# Editing a minibinder against a DUF2753 family protein

The target is a DUF2753 family protein from Vibrio parahaemolyticus.

Target sequence: MISEWEKHTLLADTALQLDDPVRSILHYQQALSLSEDISECVEIEADERLLISVISCHNLAQFWRWAGDTEYELKYLQLASEKVLTLIPQCPNQNCASFIDSIGWCTKTP

Starting binder: MSKIERFKKFLERTFNYSGKKDSLSIIKRFLEALGKLNDEKAALLLMKLFIAFEDGDKEKEKEYISEFFEYIESSDDEYFDIFEDIIQ

In silico complex, binder last:
Amino acid sequence: MISEWEKHTLLADTALQLDDPVRSILHYQQALSLSEDISECVEIEADERLLISVISCHNLAQFWRWAGDTEYELKYLQLASEKVLTLIPQCPNQNCASFIDSIGWCTKTP
Amino acid sequence: MSKIERFKKFLERTFNYSGKKDSLSIIKRFLEALGKLNDEKAALLLMKLFIAFEDGDKEKEKEYISEFFEYIESSDDEYFDIFEDIIQ
């Protein structure tokens, strides 16, 4: 489950680097779908589930930023923010909020 | 019936009468076929349609189906050839 998420995330990154946005968006969308399945898997640690979910949303936001579509960029940034607010109370490690700040998506201003 | 008319009827039949899962599957097949042309604009339109179907946003579904058809209609005939195997 997590290894498939990693595979699709890597394939999406690679496809974009090779100027193949069609394959890139397909793999990012699949990674997002897997992140939703992972979020429901209680056998996976809550901080890892949160990380995977937020990264998947952030990757789609960056894809749509690359595509020049602000509406869809904001859609996935908002989705990432909603996942943080929903998942933080479930995290056994109180450092989840610190981690989210460290990746900069909530606090990046310029 | 022309290729353009067959394509339009296929889109209407599929996206008005197919279930959500079947519609998403057909959109993925169109995206994979477009990968052979590496047409960024067409791919982004199809992905927006995919997202609209996932969200259940009926107004955006109709909007993006129309925009996708208009884009393909105004493009080279090779798009219809690429999609021919799907719309059989």

Every structure and binding effect described here is predicted by computation, not measured.

## p.Leu44Met/p.Phe50Leu/p.Tyr64Phe

What do these three conservative edits do?

Predicted affinity stays about level, and the starting design remains the incumbent. In binder helix 3, Leu44 lies against the target's Phe63, Trp64 and Ala67, whereas methionine keeps only Trp64. Leu50 lets go of target Gln29, and Phe64 lacks the hydroxyl that hydrogen-bonds to target Tyr72. These thinner contacts do not explain the level outcome.

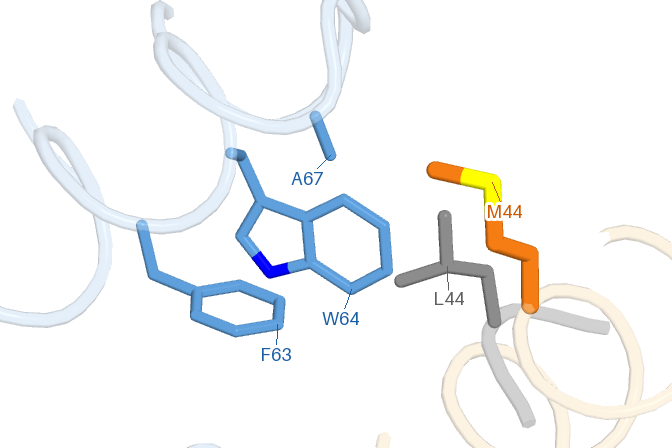
The p.Leu44Met edit (old side chain gray, new orange) with target Phe63, Trp64 and Ala67 (blue). Here and below, any dashes link polar atoms that lie close in one sampled model; the discussion ignores those that don't recur across predictions.

## p.Leu31Tyr/p.Leu44Gly

What if one leucine grows and another loses its side chain?

The predicted loss is large, and the binder cannot be placed reliably. In the incumbent, Leu31 meets target Val22 and Leu44 covers the patch around target Trp64. Glycine would strip that cover and may loosen helix 3, though tyrosine could share the blame.

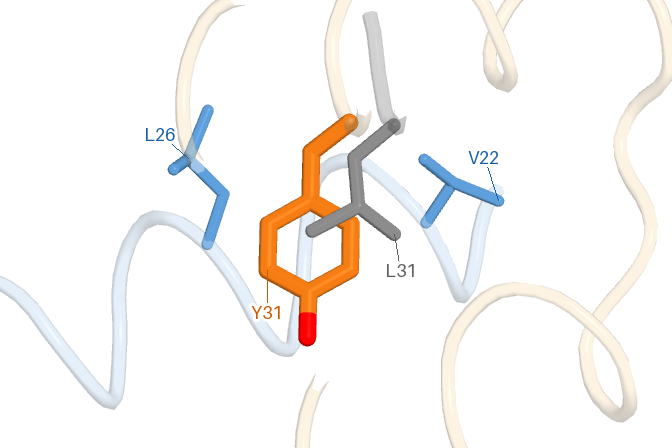
The p.Leu31Tyr edit with target Val22 and Leu26.

## p.Glu32His/p.Ala43Pro/p.Glu54Gln

How does the binder fare with a proline and two fewer acids?

Predicted affinity decreases, with no dependable binding position. Binder Glu32 and Ala43 only graze the target beforehand, while Glu54 hydrogen-bonds to target Gln29. Proline disrupts backbone hydrogen bonding, so distortion of helix 3 is a plausible cause.

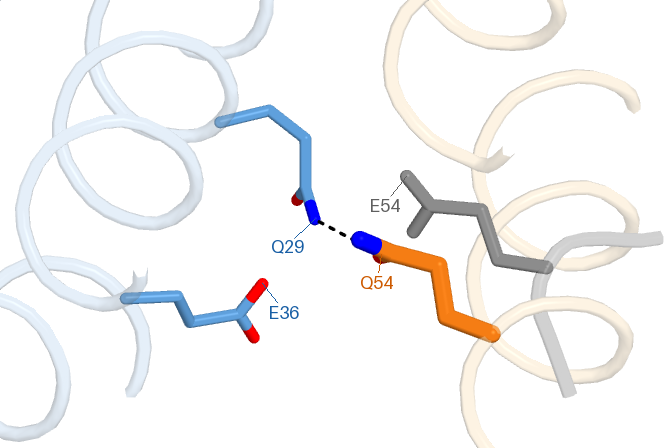
The p.Glu54Gln edit with target Gln29 and Glu36.

## p.Met47Ala/p.Lys60Asn

What comes of shortening two long side chains?

A predicted loss follows. Ala47 still meets the target's Ile25 and Trp64, as methionine does, but Asn60 in helix 4 gives up the salt bridge to target Glu71. That missing charge pair may be the cost.

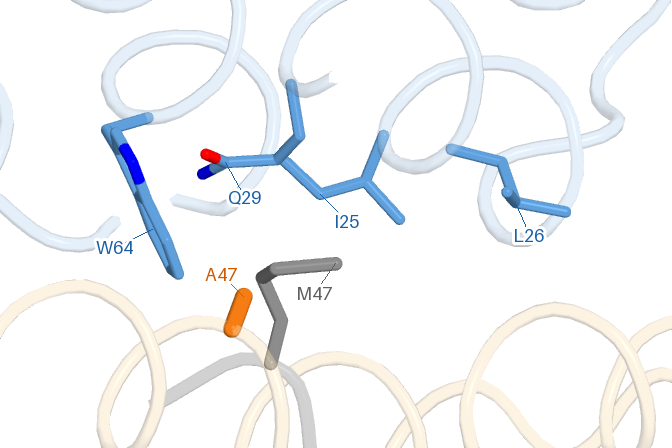
The p.Met47Ala edit with target Ile25, Leu26, Gln29 and Trp64.

## p.Asn38Tyr/p.Met47Leu/p.Asp55Glu

What happens when a loop edit joins two in helix 3?

Predicted affinity decreases sharply, and the docking becomes uncertain. The incumbent's Asn38 brushes target Asp19, its Met47 rests on target Ile25 and Trp64, and its Asp55 pairs with target Lys75. Both helix edits preserve chemistry, so shape or reach may matter, unless the tyrosine is responsible.

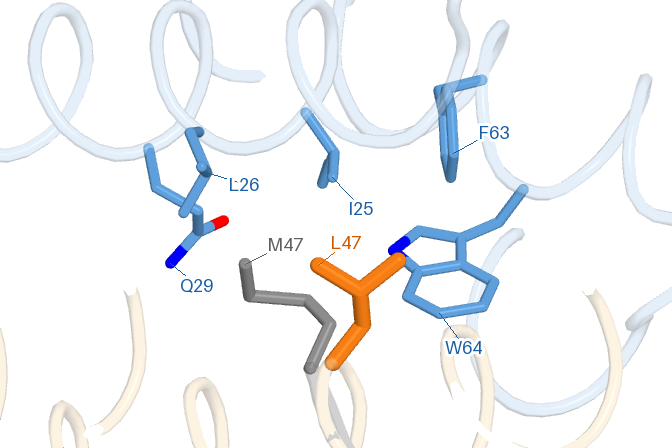
The p.Met47Leu edit with target Ile25, Leu26, Gln29, Phe63 and Trp64.

## p.Lys28Glu/p.Glu32Tyr/p.Glu63Lys

Where do two charge reversals and a tyrosine lead?

They bring a predicted gain, and all three enter the incumbent. In helix 2, Glu28 keeps the lysine's contact with target Leu26 and adds a salt bridge to target Arg23, a possible source of the gain. Binder Tyr32 and Lys63 make no lasting contact. The binder shifts, bringing its Lys20 to target Ser33 and Glu36 and its Leu24 to target Gln29, while its Met47 and Ile51 leave target Trp64.

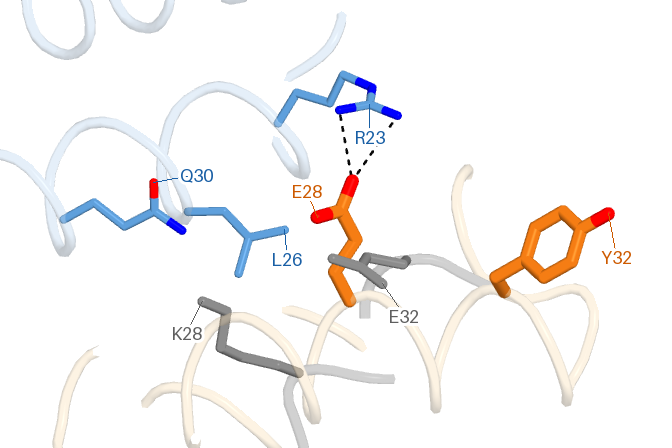
The p.Lys28Glu/p.Glu32Tyr edits with target Arg23, Leu26 and Gln30.

## p.Ala43Val/p.Leu49Ile

How does helix 3 take two beta-branched residues?

The result is a predicted loss. Val43 contacts target Val22 as alanine does, and position 49 stays off the interface. Elsewhere, binder Glu28 loses its bridge to target Arg23, while binder Lys21 gains one to target Asp37. This exchange offers no clear explanation.

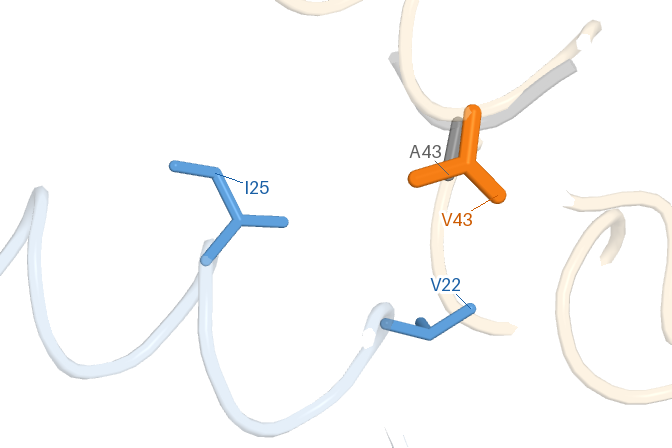
The p.Ala43Val edit with target Val22 and Ile25.

## p.Thr14Ala/p.Glu40Lys/p.Ala43Val

What does the same valine do with different partners?

Predicted affinity decreases. Glu40 lies against the target's Pro21 and Trp66, whereas Lys40 pairs with target Asp19 instead. Val43 keeps target Val22, and position 14 remains unengaged. Binder Lys20 and Leu24 also shed contacts, which may contribute.

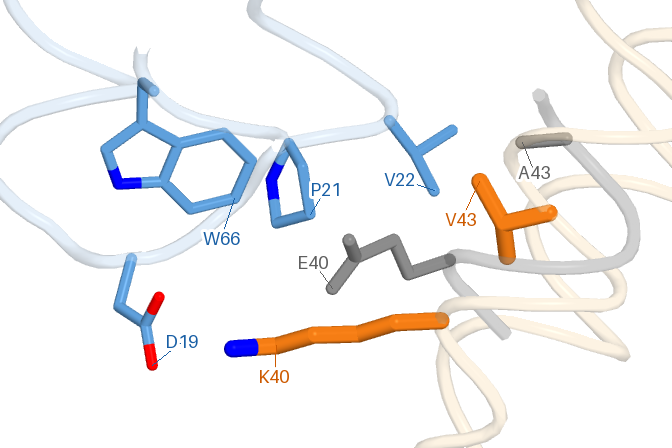
The p.Glu40Lys/p.Ala43Val edits with target Asp19, Pro21, Val22 and Trp66.

## p.Leu24Phe/p.Leu44Lys

What if one leucine turns aromatic and another charged?

This gives a predicted loss. Phe24 retains the target's Gln29 and Gln30, but Lys44 drops target Phe63, keeping only Trp64, and the bridge to target Arg23 disappears. A charge probably suits the aromatic patch less well than leucine does.

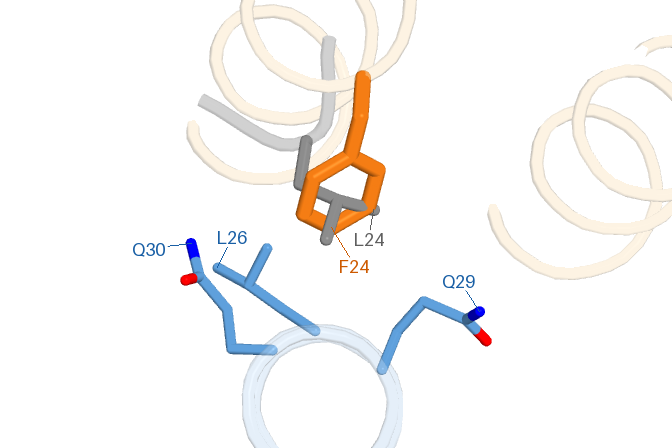
The p.Leu24Phe edit with target Leu26, Gln29 and Gln30.

## p.Met47Ala/p.Lys60Asn/p.Glu67Lys

How does the earlier pair of shortenings fare alongside a charge reversal?

Predicted affinity decreases. The binder shifts, and position 47 trades target Leu26 and Gln29 for Trp64 while keeping Ile25. Binder Lys67 finds no stable partner. Asn60 again forfeits the bridge to target Glu71, a possible cause in both trials.

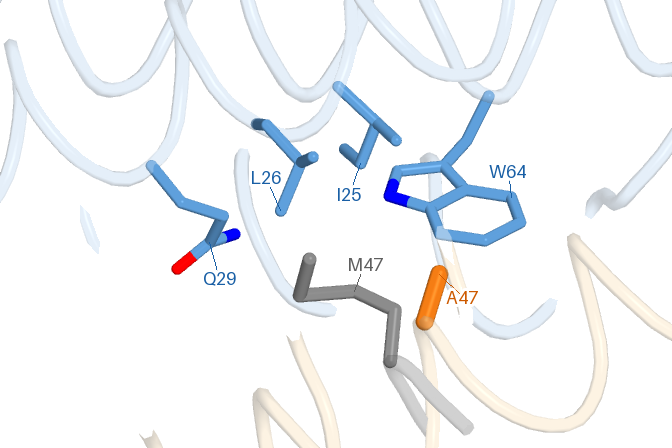
The p.Met47Ala edit with target Ile25, Leu26, Gln29 and Trp64.

## p.Ala43Val/p.Met47Ala/p.Glu67Lys

And if binder Lys60 stays while position 43 becomes valine?

Predicted affinity increases, making this the incumbent. Ala47 again settles on target Ile25 and Trp64, Val43 holds target Val22, and Lys67 stays unengaged. As the binder shifts, its Lys20 and Leu24 lose contacts, but its Leu31 reaches target Leu26 and its Tyr32 reaches target Val22 and Arg23.

Each of these edits appears earlier in a losing combination, so context matters. Only positions 43 and 60 differ from the previous trial, pointing to the valine, the retained lysine or both.

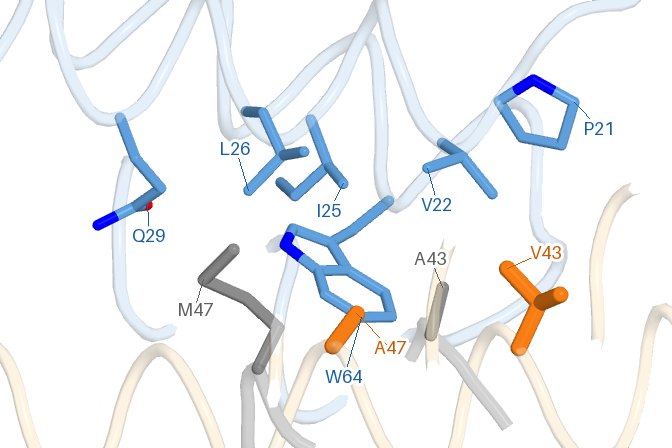
The p.Ala43Val/p.Met47Ala edits with target Pro21, Val22, Ile25 and Trp64.

## p.Glu28Val/p.Gly35Met/p.Asp55His

What follows from replacing two acids and a glycine?

There is a large predicted loss, with no trustworthy placement. In the incumbent, Glu28 leans on target Leu26, Gly35 skims target Val22, and Asp55 pairs with target Lys75. Methionine may crowd a close approach, and histidine lacks the negative charge for that pair.

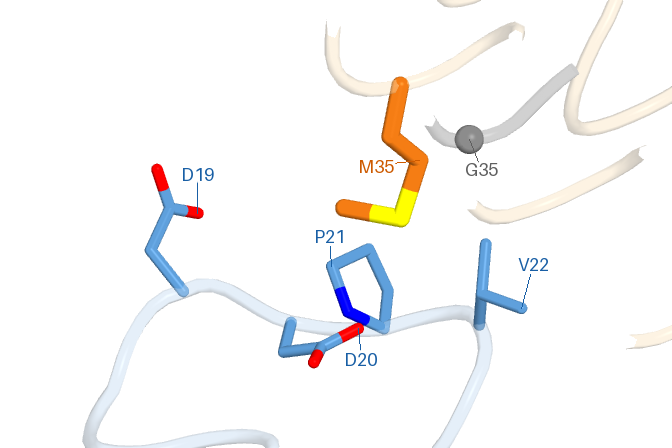
The p.Gly35Met edit with target Asp19, Asp20, Pro21 and Val22.

## p.Tyr32Glu/p.Ala47Glu/p.Phe50Leu

What is the effect of more acid and fewer rings?

Predicted affinity decreases. Glu32 abandons the tyrosine's contacts with target Val22, Arg23 and Leu26, and Leu50 keeps target Gln29 but loses Leu26. Glu47 adds target Gln29 yet puts a charge against nonpolar Ile25 and Trp64. Both lost ring packing and a partly buried charge could hurt.

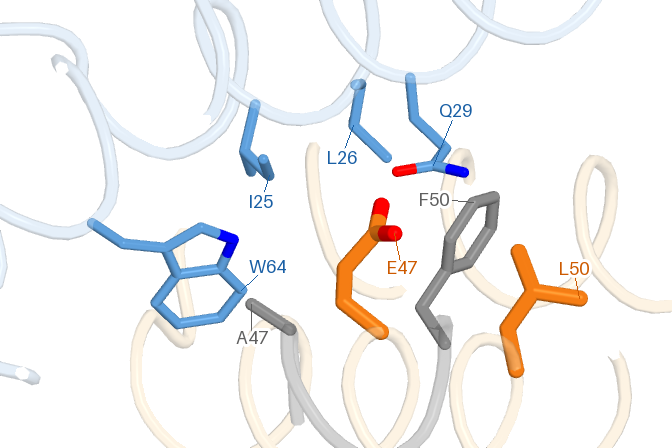
The p.Ala47Glu/p.Phe50Leu edits with target Ile25, Leu26, Gln29 and Trp64.

## p.Glu40Ser/p.Ile51Met

How do serine and methionine behave in helix 3?

Predicted affinity decreases steeply, and no reliable arrangement emerges. The incumbent's Glu40 only brushes target Trp66, whereas its Ile51 nestles among target Gln29, Trp64 and Tyr72. Losing that compact, branched side chain seems the likelier cause, though neither edit is tested alone.

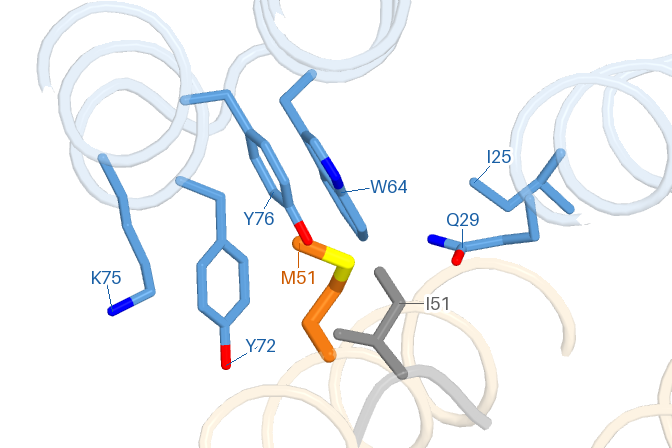
The p.Ile51Met edit with target Gln29, Trp64, Tyr72 and Tyr76.

## p.Glu40Lys/p.Phe50Tyr

What do a reversed charge and an added hydroxyl change?

They yield a predicted gain, and both join the incumbent. Lys40 rests on target Trp66, which glutamate hardly reaches, and lysine's long chain and positive charge generally suit an aromatic ring. Its earlier pairing with target Asp19 suggests this fit depends on context. Tyr50 keeps the phenylalanine's contacts with target Leu26 and Gln29, and binder Val43 gains target Pro21. Neither edit can be credited separately.

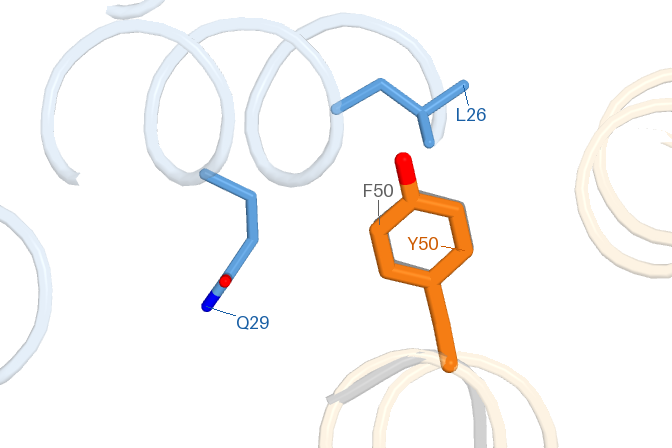
The p.Phe50Tyr edit with target Leu26 and Gln29.

## p.Glu54Arg/p.Lys60Gln

What if a positive charge moves from helix 4 to helix 3?

Predicted affinity is essentially unchanged, so the incumbent stays. Unlike the loosely engaged glutamate, Arg54 lies along target Gln29 and hydrogen-bonds to target Gln30 and Ser33. However, Gln60 loses the bridge to target Glu71, and binder Leu31 leaves target Leu26. The changes may cancel.

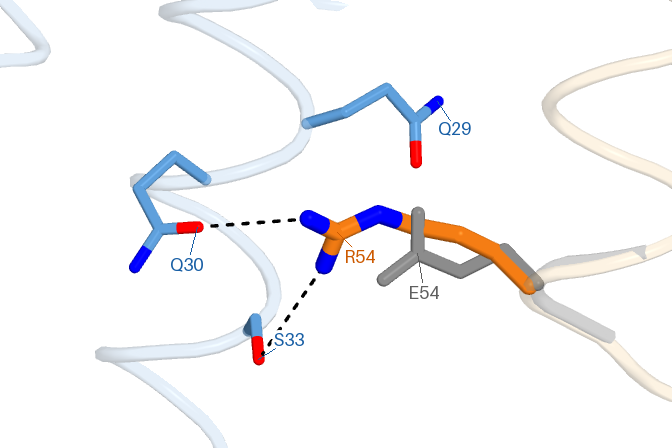
The p.Glu54Arg edit with target Gln29, Gln30 and Ser33.

## p.Leu44Ile/p.Ala47Val/p.Asp55Tyr

How does helix 3 respond to altered branching and another ring?

A large predicted loss results. Ile44 loses target Phe63, while Val47 keeps the alanine's partners. Tyr55 exchanges the salt bridge with target Lys75 for a hydrogen bond and packing with target Glu36. Binder Ile51 also leaves target Tyr72 and Tyr76, suggesting a poorer seat on the aromatic patch.

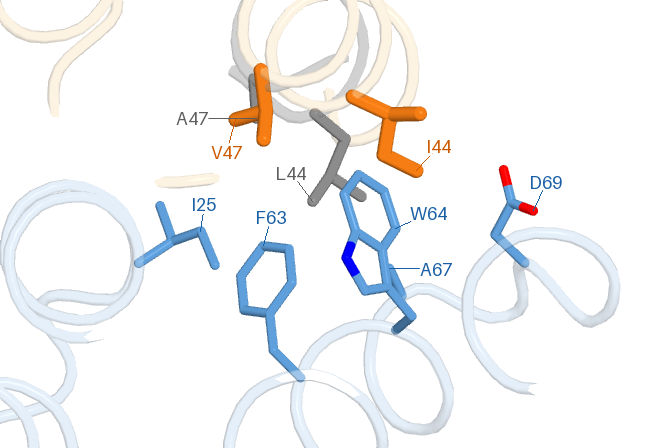
The p.Leu44Ile/p.Ala47Val edits with target Ile25, Phe63, Trp64 and Ala67.

## p.Glu28Leu/p.Ala47Val/p.Lys48Met

What happens when three positions become more hydrophobic?

Predicted affinity decreases greatly, and the binder docks differently. Position 28 moves from target Leu26 to Pro21, Val22, Phe63 and Trp64, while Val47 merely grazes target Val22. Met48 loses the lysine's packing against target Trp64 and Tyr72 and its bridge to target Asp69. The added nonpolar surface may encourage a competing orientation.

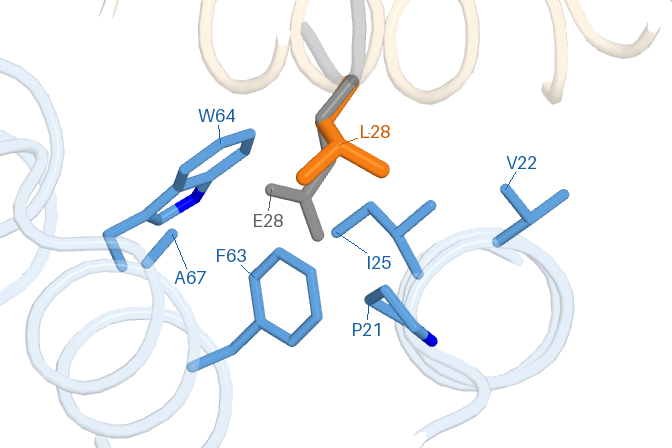
The p.Glu28Leu edit, with the old binder overlaid on the new pose, and target Pro21, Val22, Phe63 and Trp64.

## p.Lys48Ile/p.Asp55Thr/p.Tyr64Met

What comes of removing two charges and a ring?

The predicted loss is large, leaving the binder's position unresolved. The incumbent's Tyr64 hardly meets target Tyr72, but its Lys48 and Asp55 pair with target Asp69 and Lys75. Removing both salt bridges is the more plausible explanation.

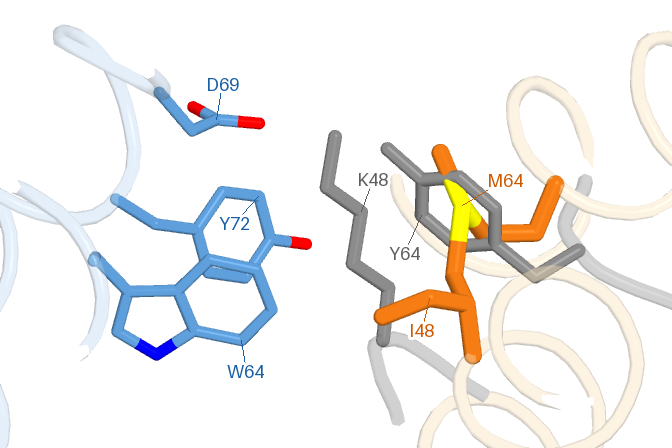
The p.Lys48Ile/p.Tyr64Met edits, overlaid on the earlier design's pose, with target Trp64, Asp69 and Tyr72.

## The final design

The best design carries p.Lys28Glu/p.Glu32Tyr/p.Glu40Lys/p.Ala43Val/p.Met47Ala/p.Phe50Tyr/p.Glu63Lys/p.Glu67Lys. It shows a large predicted gain over the start, with a confidently modelled interface.

Final binder: MSKIERFKKFLERTFNYSGKKDSLSIIERFLYALGKLNDKKAVLLLAKLYIAFEDGDKEKEKKYISKFFEYIESSDDEYFDIFEDIIQ

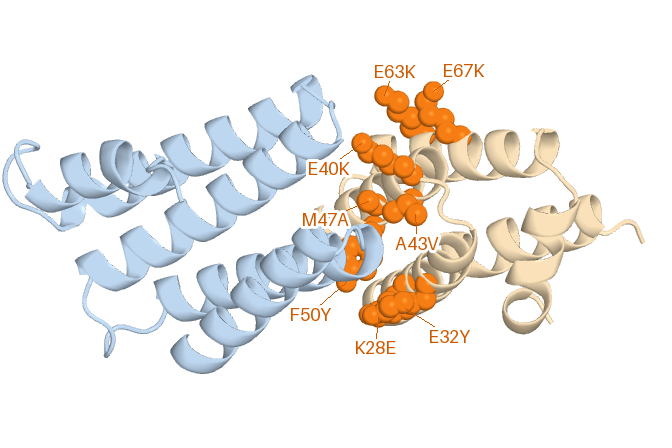
The final complex, with the target pale blue, the binder pale orange and side chains that differ from the start as orange spheres.

## What does this target want from a binder?

The predictions favor a nonpolar core on binder helix 3: leucine at 44 against target Phe63, Trp64 and Ala67, alanine at 47 against target Ile25 and Trp64, and isoleucine at 51 among target Trp64, Tyr72 and Tyr76. Complementary charges border it, with binder Lys48, Asp55 and Lys60 meeting target Asp69, Lys75 and Glu71, although the last pair appears tradable for contacts elsewhere.

On the target helix running from Pro21 through Gln29, they favor broad packing from binder Glu28, Leu31 and Val43 and the rings of Tyr32 and Tyr50, with binder Lys40 nearby on target Trp66.

They disfavor glycine or proline within helix 3, charge at binder positions 44 and 47, and replacement of binder Lys48, Ile51 or Asp55. Because every trial combines edits, each of these preferences is an inference that may depend on the surrounding residues.